# Mutating a nanobody against a COQ10 START domain protein

The target is a coenzyme Q-binding protein COQ10 START domain-containing protein from Pseudomonadota. Its site combines a largely hydrophobic helical surface, flanked by basic residues, with a neighboring stretch of strand and loop.

Target sequence: MLQVFERSQDFQADPESILTLINDFESYKTFLPGCLDSKKLSADSDPFVRGLLVFGFLSNTYEFESANQTDGYNVKIDQITGPFSIFSASWKLRSLESGATNVLFQASFQLPFFLKIFARQGVVDAMGEKFLNAFAGQLSK

Starting nanobody sequence: QVQLVESGGGLVQAEGSLRLSCLVSGDLFDAFIMGWYRQAPGKQREFVARIILDVDIEYADSVRGRFTISKDNSKKTLYLQMGSLQPEDTAVYYCNLDFARAYWGQGTQVTVSS

The two are predicted to dock like this:
Amino acid sequence: MLQVFERSQDFQADPESILTLINDFESYKTFLPGCLDSKKLSADSDPFVRGLLVFGFLSNTYEFESANQTDGYNVKIDQITGPFSIFSASWKLRSLESGATNVLFQASFQLPFFLKIFARQGVVDAMGEKFLNAFAGQLSK
Amino acid sequence: QVQLVESGGGLVQAEGSLRLSCLVSGDLFDAFIMGWYRQAPGKQREFVARIILDVDIEYADSVRGRFTISKDNSKKTLYLQMGSLQPEDTAVYYCNLDFARAYWGQGTQVTVSS
Repeated sequence: MLQVFERSQDFQADPESILTLINDFESYKTFLPGCLDSKKLSADSDPFVRGLLVFGFLSNTYEFESANQTDGYNVKIDQITGPFSIFSASWKLRSLESGATNVLFQASFQLPFFLKIFARQGVVDAMGEKFLNAFAGQLSK
Repeated sequence: QVQLVESGGGLVQAEGSLRLSCLVSGDLFDAFIMGWYRQAPGKQREFVARIILDVDIEYADSVRGRFTISKDNSKKTLYLQMGSLQPEDTAVYYCNLDFARAYWGQGTQVTVSS
């Protein structure tokens, strides 16, 4: 069953700072909930930013390797290796006159059988909100 | 570091009630999964109840309808209200947080006499 998460939220940061954080895989382990480790795998000259994240849930660890393709204020995220049978996500940023940025985050994915206890939409929504709040909190320091 | 301190165990007669408490020190009271497990003598530790992201609650079939898990954010305390207790509920009860790593308390003994 395909899970979907979509939220629009205003971040108190400029879009360039948000893009920088989205692509800063080395910092994810310092602020993302459940993240045990994170590492940038690509060189600065590469056209895509690739990263590896390690998450811990229910006494297990899960590795997720993804690639970010940035085009202007849009970032497309694809799974290279990981636990999802289907995964797609994107960030879309829009500057506001206030100096804040409207952030639209969209994800669709299919959880593996052994993570199905997280498949209820209420749990998916709560997890997604925690991830977005962690990004917003990191940008406000 | 994180400490989990269980309390509220004791001796109770069958059909009685107890409320277990787990005081969580440190920053992990907002963990993704918070729950209770138990271990009877000679048995493996078994799941009792859990709260997932404050939106979903699961119970083992053996306790559903008799036990209630809850939390009080202002007191940083996880609770297990146990009712209609039976001798087979006798065990050491453990508080558990699951957030990147598992954290366990020392346990509190619950003994249900017939």

All structures and binding effects here are computed estimates that would need confirming by experiment. Numbering is sequential along each chain and follows no antibody scheme. Each round mutates the working design, the best binder so far.

## Round 1: Asp30Tyr/Phe32Arg

In the binder's CDR1, Asp30 forms a salt bridge with target Lys130, and Phe32 rests against target Pro33, Gly34, Met127 and Lys130. Which way does Asp30Tyr/Phe32Arg shift affinity?

Downward; predicted affinity drops sharply. No reliable bound structure emerges. Removing an acid and adding a positive charge near Lys130 may cause repulsion, but neither mutation is tested alone.

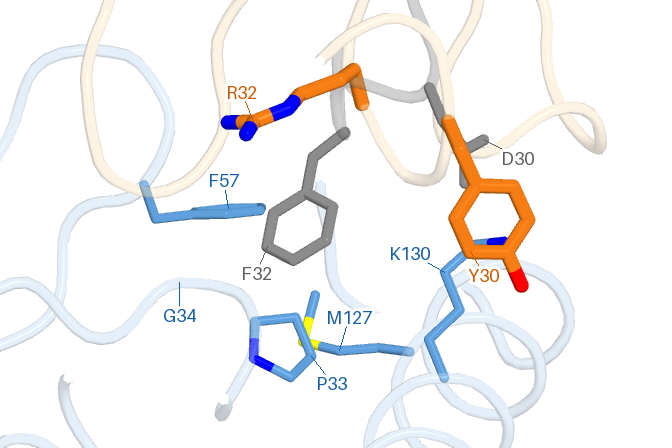
Asp30Tyr/Phe32Arg, with old side chains in gray, new ones in orange, and target residues including Pro33, Met127 and Lys130 in blue. Each close-up shows one of several predicted models, with close polar atoms joined by dashes; the text follows the consensus of the predictions, so the two can differ.

## Round 2: Phe32Tyr

This mutation adds a hydroxyl to the binder ring that touches target Pro33, Gly34, Met127 and Lys130. Gain, loss or no change from Phe32Tyr?

Essentially no change is predicted, so the starting design stays. Tyr32 keeps only Pro33 and Lys130, and binder Ile52 loses target Phe118. Retaining an aromatic ring may be enough here.

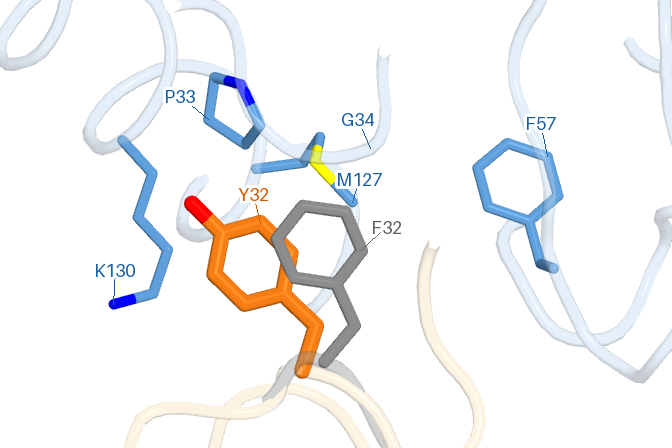
Phe32Tyr beside target Pro33, Gly34, Phe57, Met127 and Lys130.

## Round 3: Ile52Tyr

Binder Ile52, in CDR2, lies against target Ile117, Phe118 and Val123. I need a binder at least as good as the working design. Does Ile52Tyr clear that bar?

No, it is predicted to fall short. Its placement is uncertain, but tyrosine may be too bulky or polar for this hydrophobic patch.

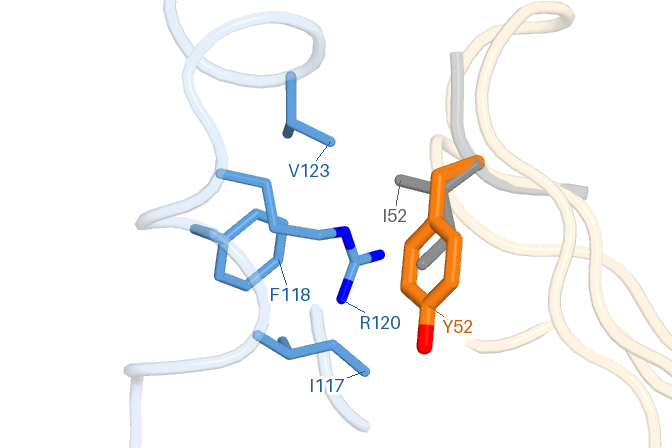
Ile52Tyr with target Ile117, Phe118, Arg120 and Val123.

## Round 4: Ala100Ser

In CDR3, binder Ala100 touches target Gly34 and Leu36 and shares a backbone hydrogen bond with target Gly56. Does Ala100Ser compromise binding?

No, it is a predicted improvement and becomes the working design. The Ser100 backbone bonds to target Asn60 instead. Binder Phe99 moves from target Pro33 to Gly34 and Leu36, binder Asp98 gains a hydrogen bond to target Ser59, and binder Leu53 loses target Ala126. A small, neutral, polar residue seems to favor a different seating of CDR3, though its hydroxyl has no evident target partner.

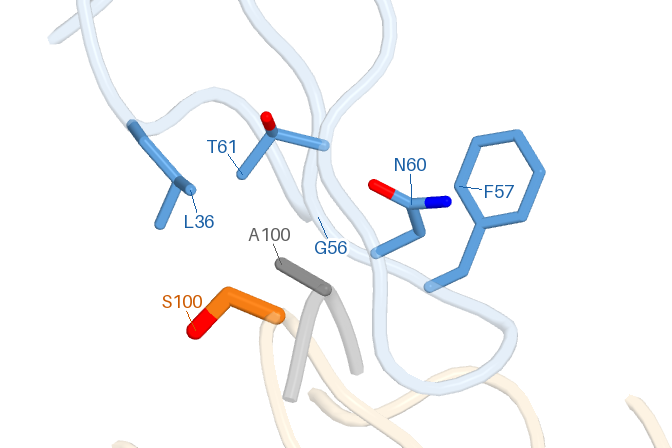
Ala100Ser near target Leu36, Gly56 and Asn60, with the old binder laid onto the new pose.

## Round 5: Leu53Val

Binder Leu53, in CDR2, now contacts Met127 and Lys130 on the target's helical surface. In your opinion, does Leu53Val push affinity up or down?

Up, by prediction, and Val53 joins Ser100 in the working design. It touches target Phe118, Val123, Ala126 and Met127, while binder Glu58 loses a salt bridge to target Arg120. The shorter, branched side chain probably fits the hydrophobic surface more snugly.

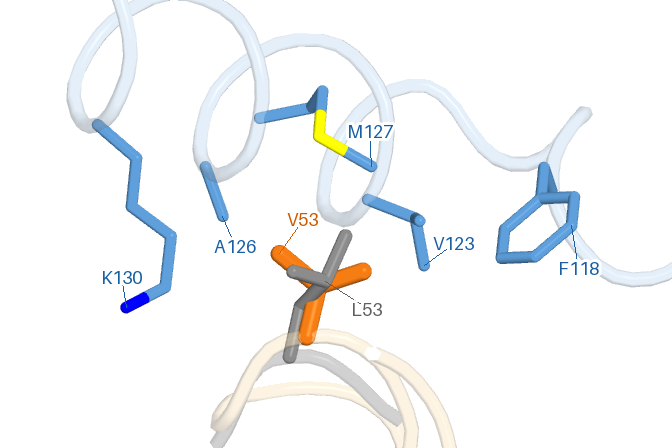
Leu53Val with target Phe118, Val123, Ala126, Met127 and Lys130.

## Round 6: Asp56Asn

Binder Asp56, in CDR2, touches target Arg120 and Val123 and forms a salt bridge with the arginine. In which direction does Asp56Asn shift affinity?

Downward; computed affinity falls steeply, and the complex cannot be modelled with confidence. Asparagine keeps the shape but removes the charge, so it may give up the salt bridge with nothing in return.

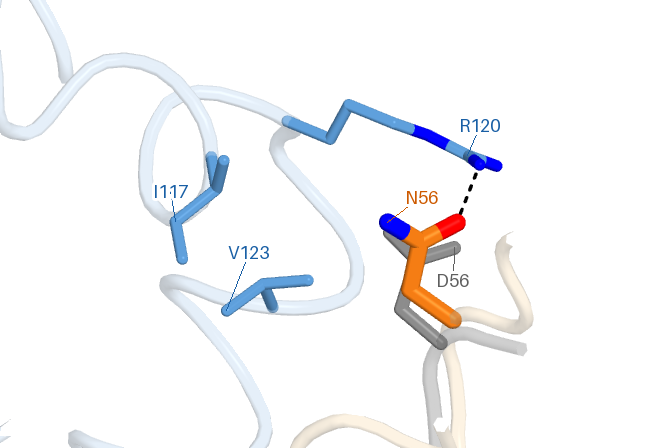
Asp56Asn beside target Ile117, Arg120 and Val123.

## Round 7: Ile52Phe/Asp54Trp

In CDR2, binder Ile52 meets target Ile117, Phe118 and Val123, while binder Asp54 pairs its charge with target Lys130. Gain, loss or no change from Ile52Phe/Asp54Trp?

A large predicted loss, with no dependable structure to inspect. The large rings may crowd the helical surface, and the salt bridge is forfeited, but these effects cannot be separated.

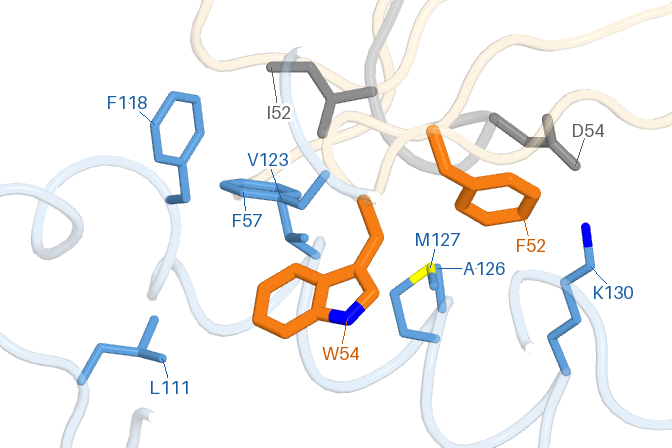
Ile52Phe/Asp54Trp with target residues including Phe118, Val123, Met127 and Lys130.

## Round 8: Ile52Val/Asp98Asn

Binder Ile52 sits on target Ile117, Phe118 and Val123. In CDR3, binder Asp98 hydrogen-bonds to the backbone of target Leu58 and Ser59, with a further bond to Ser59. Is the Ile52Val/Asp98Asn variant at least as good as the working design?

No, it is predicted to fall far short, and its binding mode is unresolved. Valine may underfill the patch, asparagine may accept hydrogen bonds less well than a carboxylate, or both.

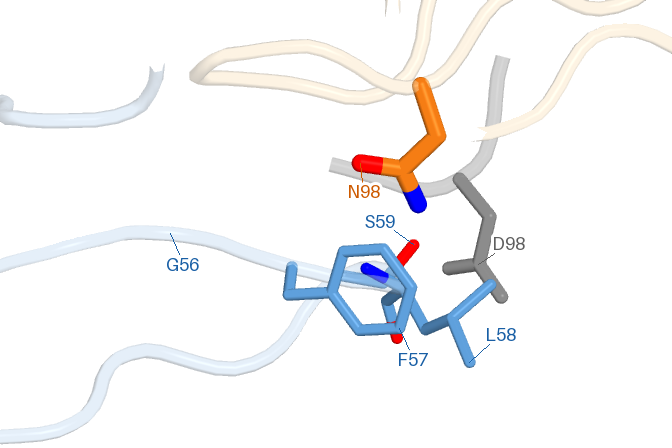
Asp98Asn beside target Gly56, Phe57, Leu58 and Ser59.

## Round 9: Ser100Phe

Binder Ser100 meets the target through a backbone hydrogen bond with Asn60. Does Ser100Phe compromise binding relative to the working design?

Yes, severely, according to the prediction. Phe100 keeps that bond and reaches target Leu36, but binder Phe99 loses its backbone bond to target Phe57, and binder Phe32 loses target Gly34. The added bulk probably disturbs the backbone pairing of CDR3.

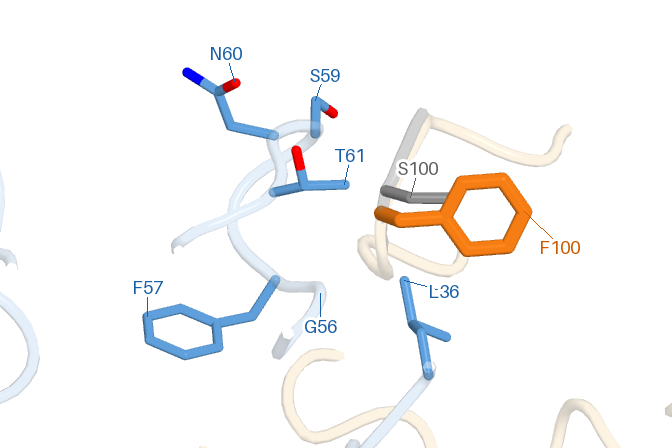
Ser100Phe near target Leu36, Phe57, Asn60 and Thr61.

## Round 10: Ser100Asp

An acid now replaces the same binder serine, whose backbone pairs with target Asn60. Would you say Ser100Asp pushes affinity up or down?

Down, by a wide computed margin. Asp100 also keeps the bond and touches target Leu36, while binder Phe32 loses target Phe118. A charge beside a leucine may be costly, though the contacts hardly explain so large a drop.

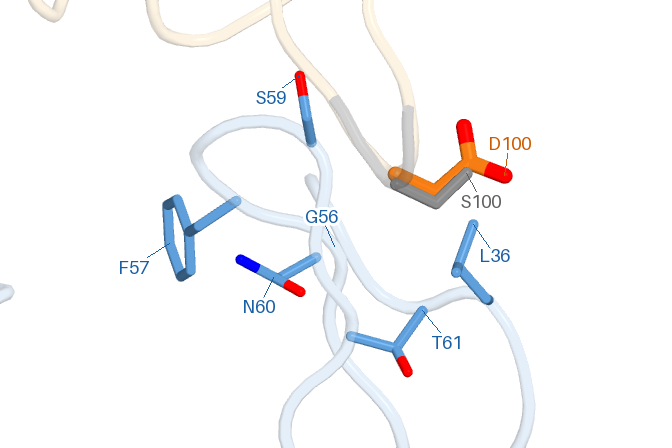
Ser100Asp near target Leu36, Ser59, Asn60 and Thr61.

## Round 11: Ile33Leu

Binder Ile33, in CDR1, spans target Leu58, Ile117 and Phe118. Which way does Ile33Leu move affinity?

Downward; expected affinity drops greatly. Leu33 retains only Leu58. Binder Phe32 trades target Phe118 for Lys130, and binder Phe99 gains target Pro33. Binder Asp98 shifts its packing from target Leu58 to Phe57 and loses a bond to Ser59. Isoleucine's branching seems to link the target's loop and helix in a way its isomer cannot.

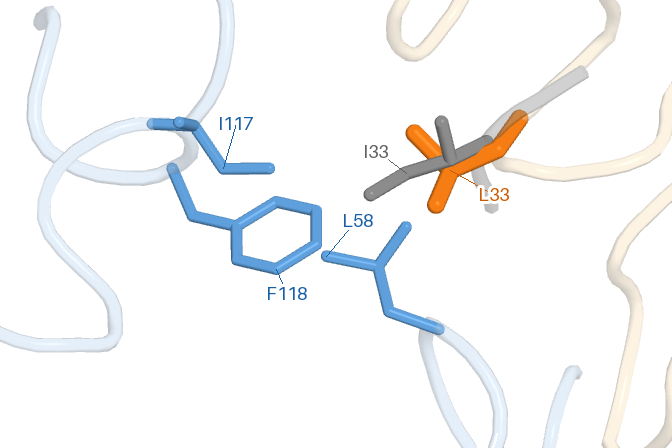
Ile33Leu with target Leu58, Ile117 and Phe118.

## Round 12: Asp98Gly

Binder Asp98 lies against target Leu58 and hydrogen-bonds to both it and Ser59. Gain, loss or no change from Asp98Gly?

A heavy loss is predicted, and the binder finds no convincing position. Glycine removes the carboxylate and adds flexibility, which probably leaves CDR3 poorly anchored.

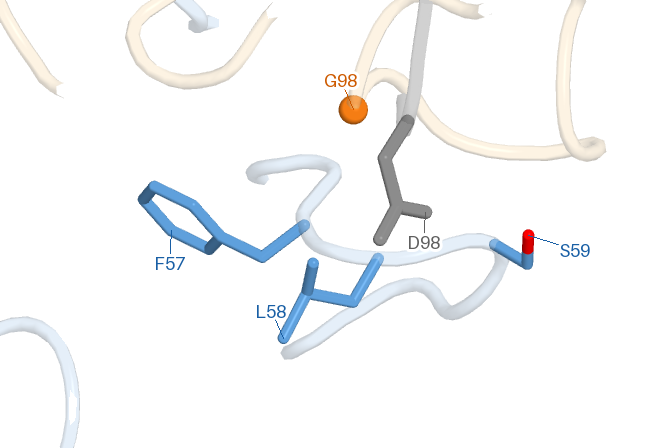
Asp98Gly beside target Phe57, Leu58 and Ser59.

## Round 13: Ile52Met/Val53Leu

Binder Ile52 touches target Ile117, Phe118 and Val123, and binder Val53 touches target Phe118, Val123, Ala126 and Met127. I need to match the working design or better. Does Ile52Met/Val53Leu manage that?

No, its modelled binding falls far short. Met52 loses Val123, Leu53 trades Phe118 for Lys130, and binder Phe32 also loses Phe118. Restoring leucine probably contributes, given round 5, but methionine's share is unknown.

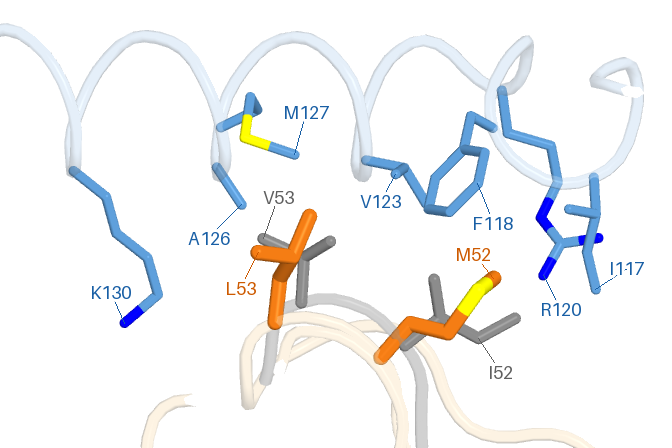
Ile52Met/Val53Leu with target residues including Ile117, Phe118, Val123 and Lys130.

## Round 14: Ile33Asp/Glu58Gly

Binder Ile33 contacts target Leu58, Ile117 and Phe118, while binder Glu58, in CDR2, only grazes Ile117. Does Ile33Asp/Glu58Gly compromise binding?

Yes, predicted binding is much weaker, with no trustworthy arrangement of the complex. An acid among hydrophobic residues is a plausible cause, although glycine could also loosen CDR2.

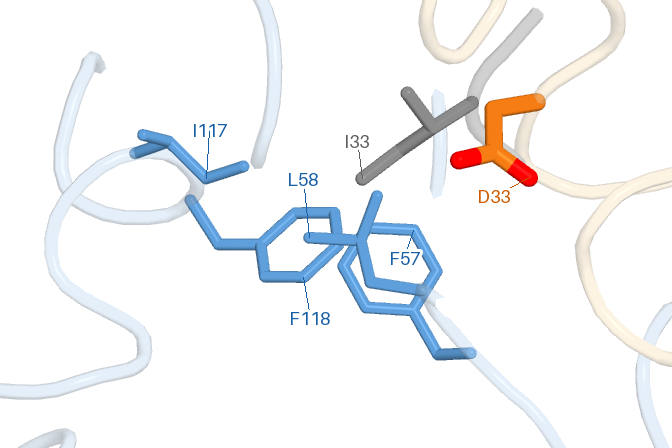
Ile33Asp with target Phe57, Leu58, Ile117 and Phe118.

## Round 15: Arg50Ile

Binder Arg50, in CDR2, makes only marginal contact with target Ile117. Do you expect Arg50Ile to push affinity up or down?

Far down, in the prediction, and the bound geometry is unclear. So light a contact does not explain this; the arginine may instead support the binder's own loops.

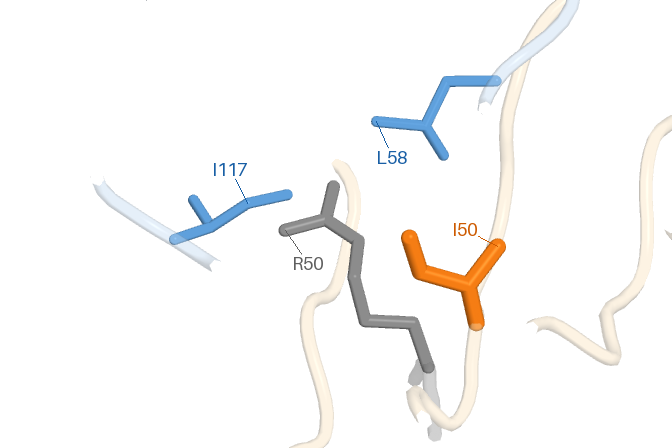
Arg50Ile beside target Leu58 and Ile117.

## Round 16: Ile33Glu

Here glutamate replaces the binder isoleucine lying against target Leu58, Ile117 and Phe118. In which direction does Ile33Glu shift affinity?

Downward; a large drop is predicted. Glu33 hydrogen-bonds to the Leu58 backbone but loses the hydrophobic packing, and binder Phe32, Ile52 and Val53 all lose target Phe118. The new bond apparently cannot make up for disrupting this cluster.

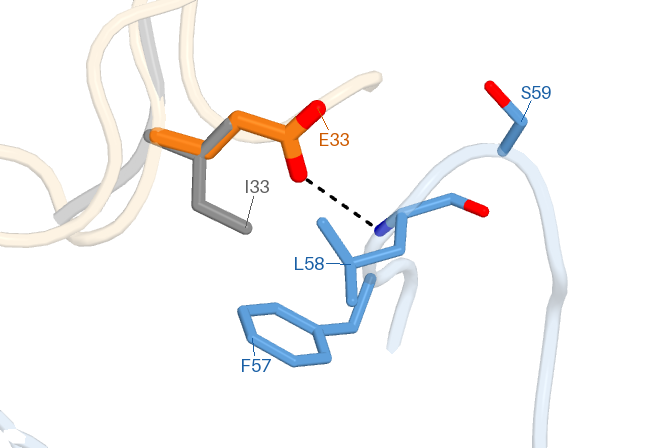
Ile33Glu near target Phe57, Leu58 and Ser59, with the old binder laid onto the new pose.

## Round 17: Asp56Pro/Phe99Tyr

Binder Asp56 touches target Val123 and forms a salt bridge with target Arg120. Binder Phe99 rests on target Gly34, Leu36 and Gly56, pairing backbones with Phe57, Ser59 and Asn60. Gain, loss or no change from Asp56Pro/Phe99Tyr?

A predicted gain, and both mutations enter the working design. Tyr99 keeps the same contacts. Pro56 has no stable partner, but the backbone of binder Ile57 now hydrogen-bonds to Arg120. Binder Asp30 gains target Pro33, while binder Phe32 and Val53 lose target Phe118, and Val53 also loses Val123.

Proline may shape CDR2 so that a backbone bond replaces the salt bridge, which asparagine perhaps cannot do. Tyrosine may contribute too, so neither mutation can take sole credit.

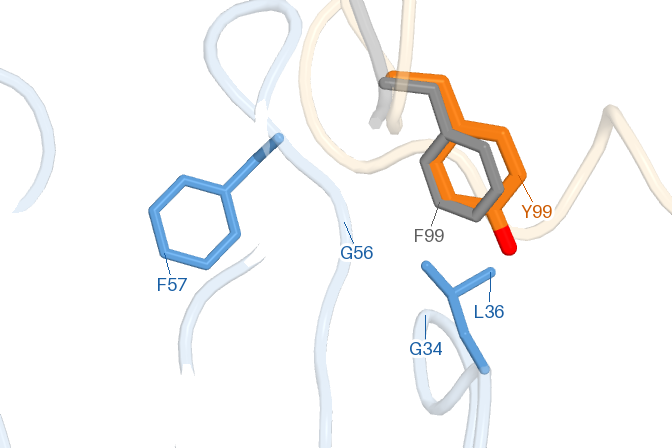
Phe99Tyr with target Gly34, Leu36, Gly56 and Phe57.

## The resulting design: Leu53Val/Asp56Pro/Phe99Tyr/Ala100Ser

The best design overall is predicted to bind far better than the start, with moderate confidence in its modelled interface.

Final sequence: QVQLVESGGGLVQAEGSLRLSCLVSGDLFDAFIMGWYRQAPGKQREFVARIIVDVPIEYADSVRGRFTISKDNSKKTLYLQMGSLQPEDTAVYYCNLDYSRAYWGQGTQVTVSS

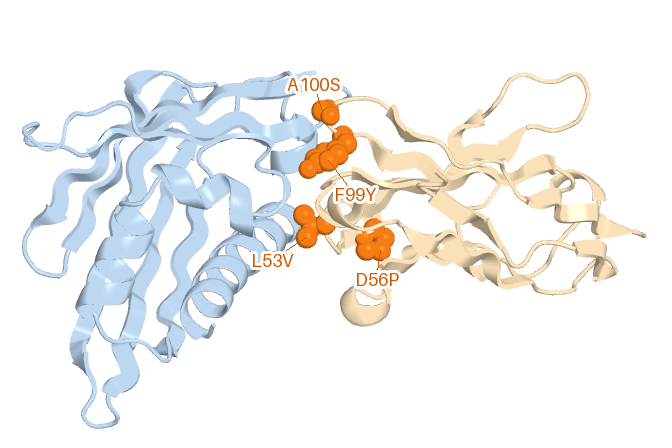
The whole final complex, with the target pale blue, the binder pale orange and side chains that differ from the start as orange spheres.

## What this target wants from a binder

The predictions favor closely fitted hydrophobic side chains across target Leu58, Ile117, Phe118, Val123, Ala126 and Met127. On the binder, that means isoleucine at 33 and 52, valine at 53 and an aromatic ring at 32. Shape appears to matter as well as hydrophobicity, since even leucine at 33 fares poorly.

Along target residues 56 to 60, they favor a hydrogen-bonded CDR3, with aspartate at binder position 98, an aromatic residue at 99 and a small, neutral serine at 100. Near target Arg120, binder Asp56 is preferred to asparagine, and Pro56 combined with Tyr99 is preferred to the original pair.

The predictions argue against acids at binder position 33, aromatic bulk at 52, removing the side chain at 98, and a large ring or an acid at 100. They also favor keeping binder Arg50, however little of the target it touches.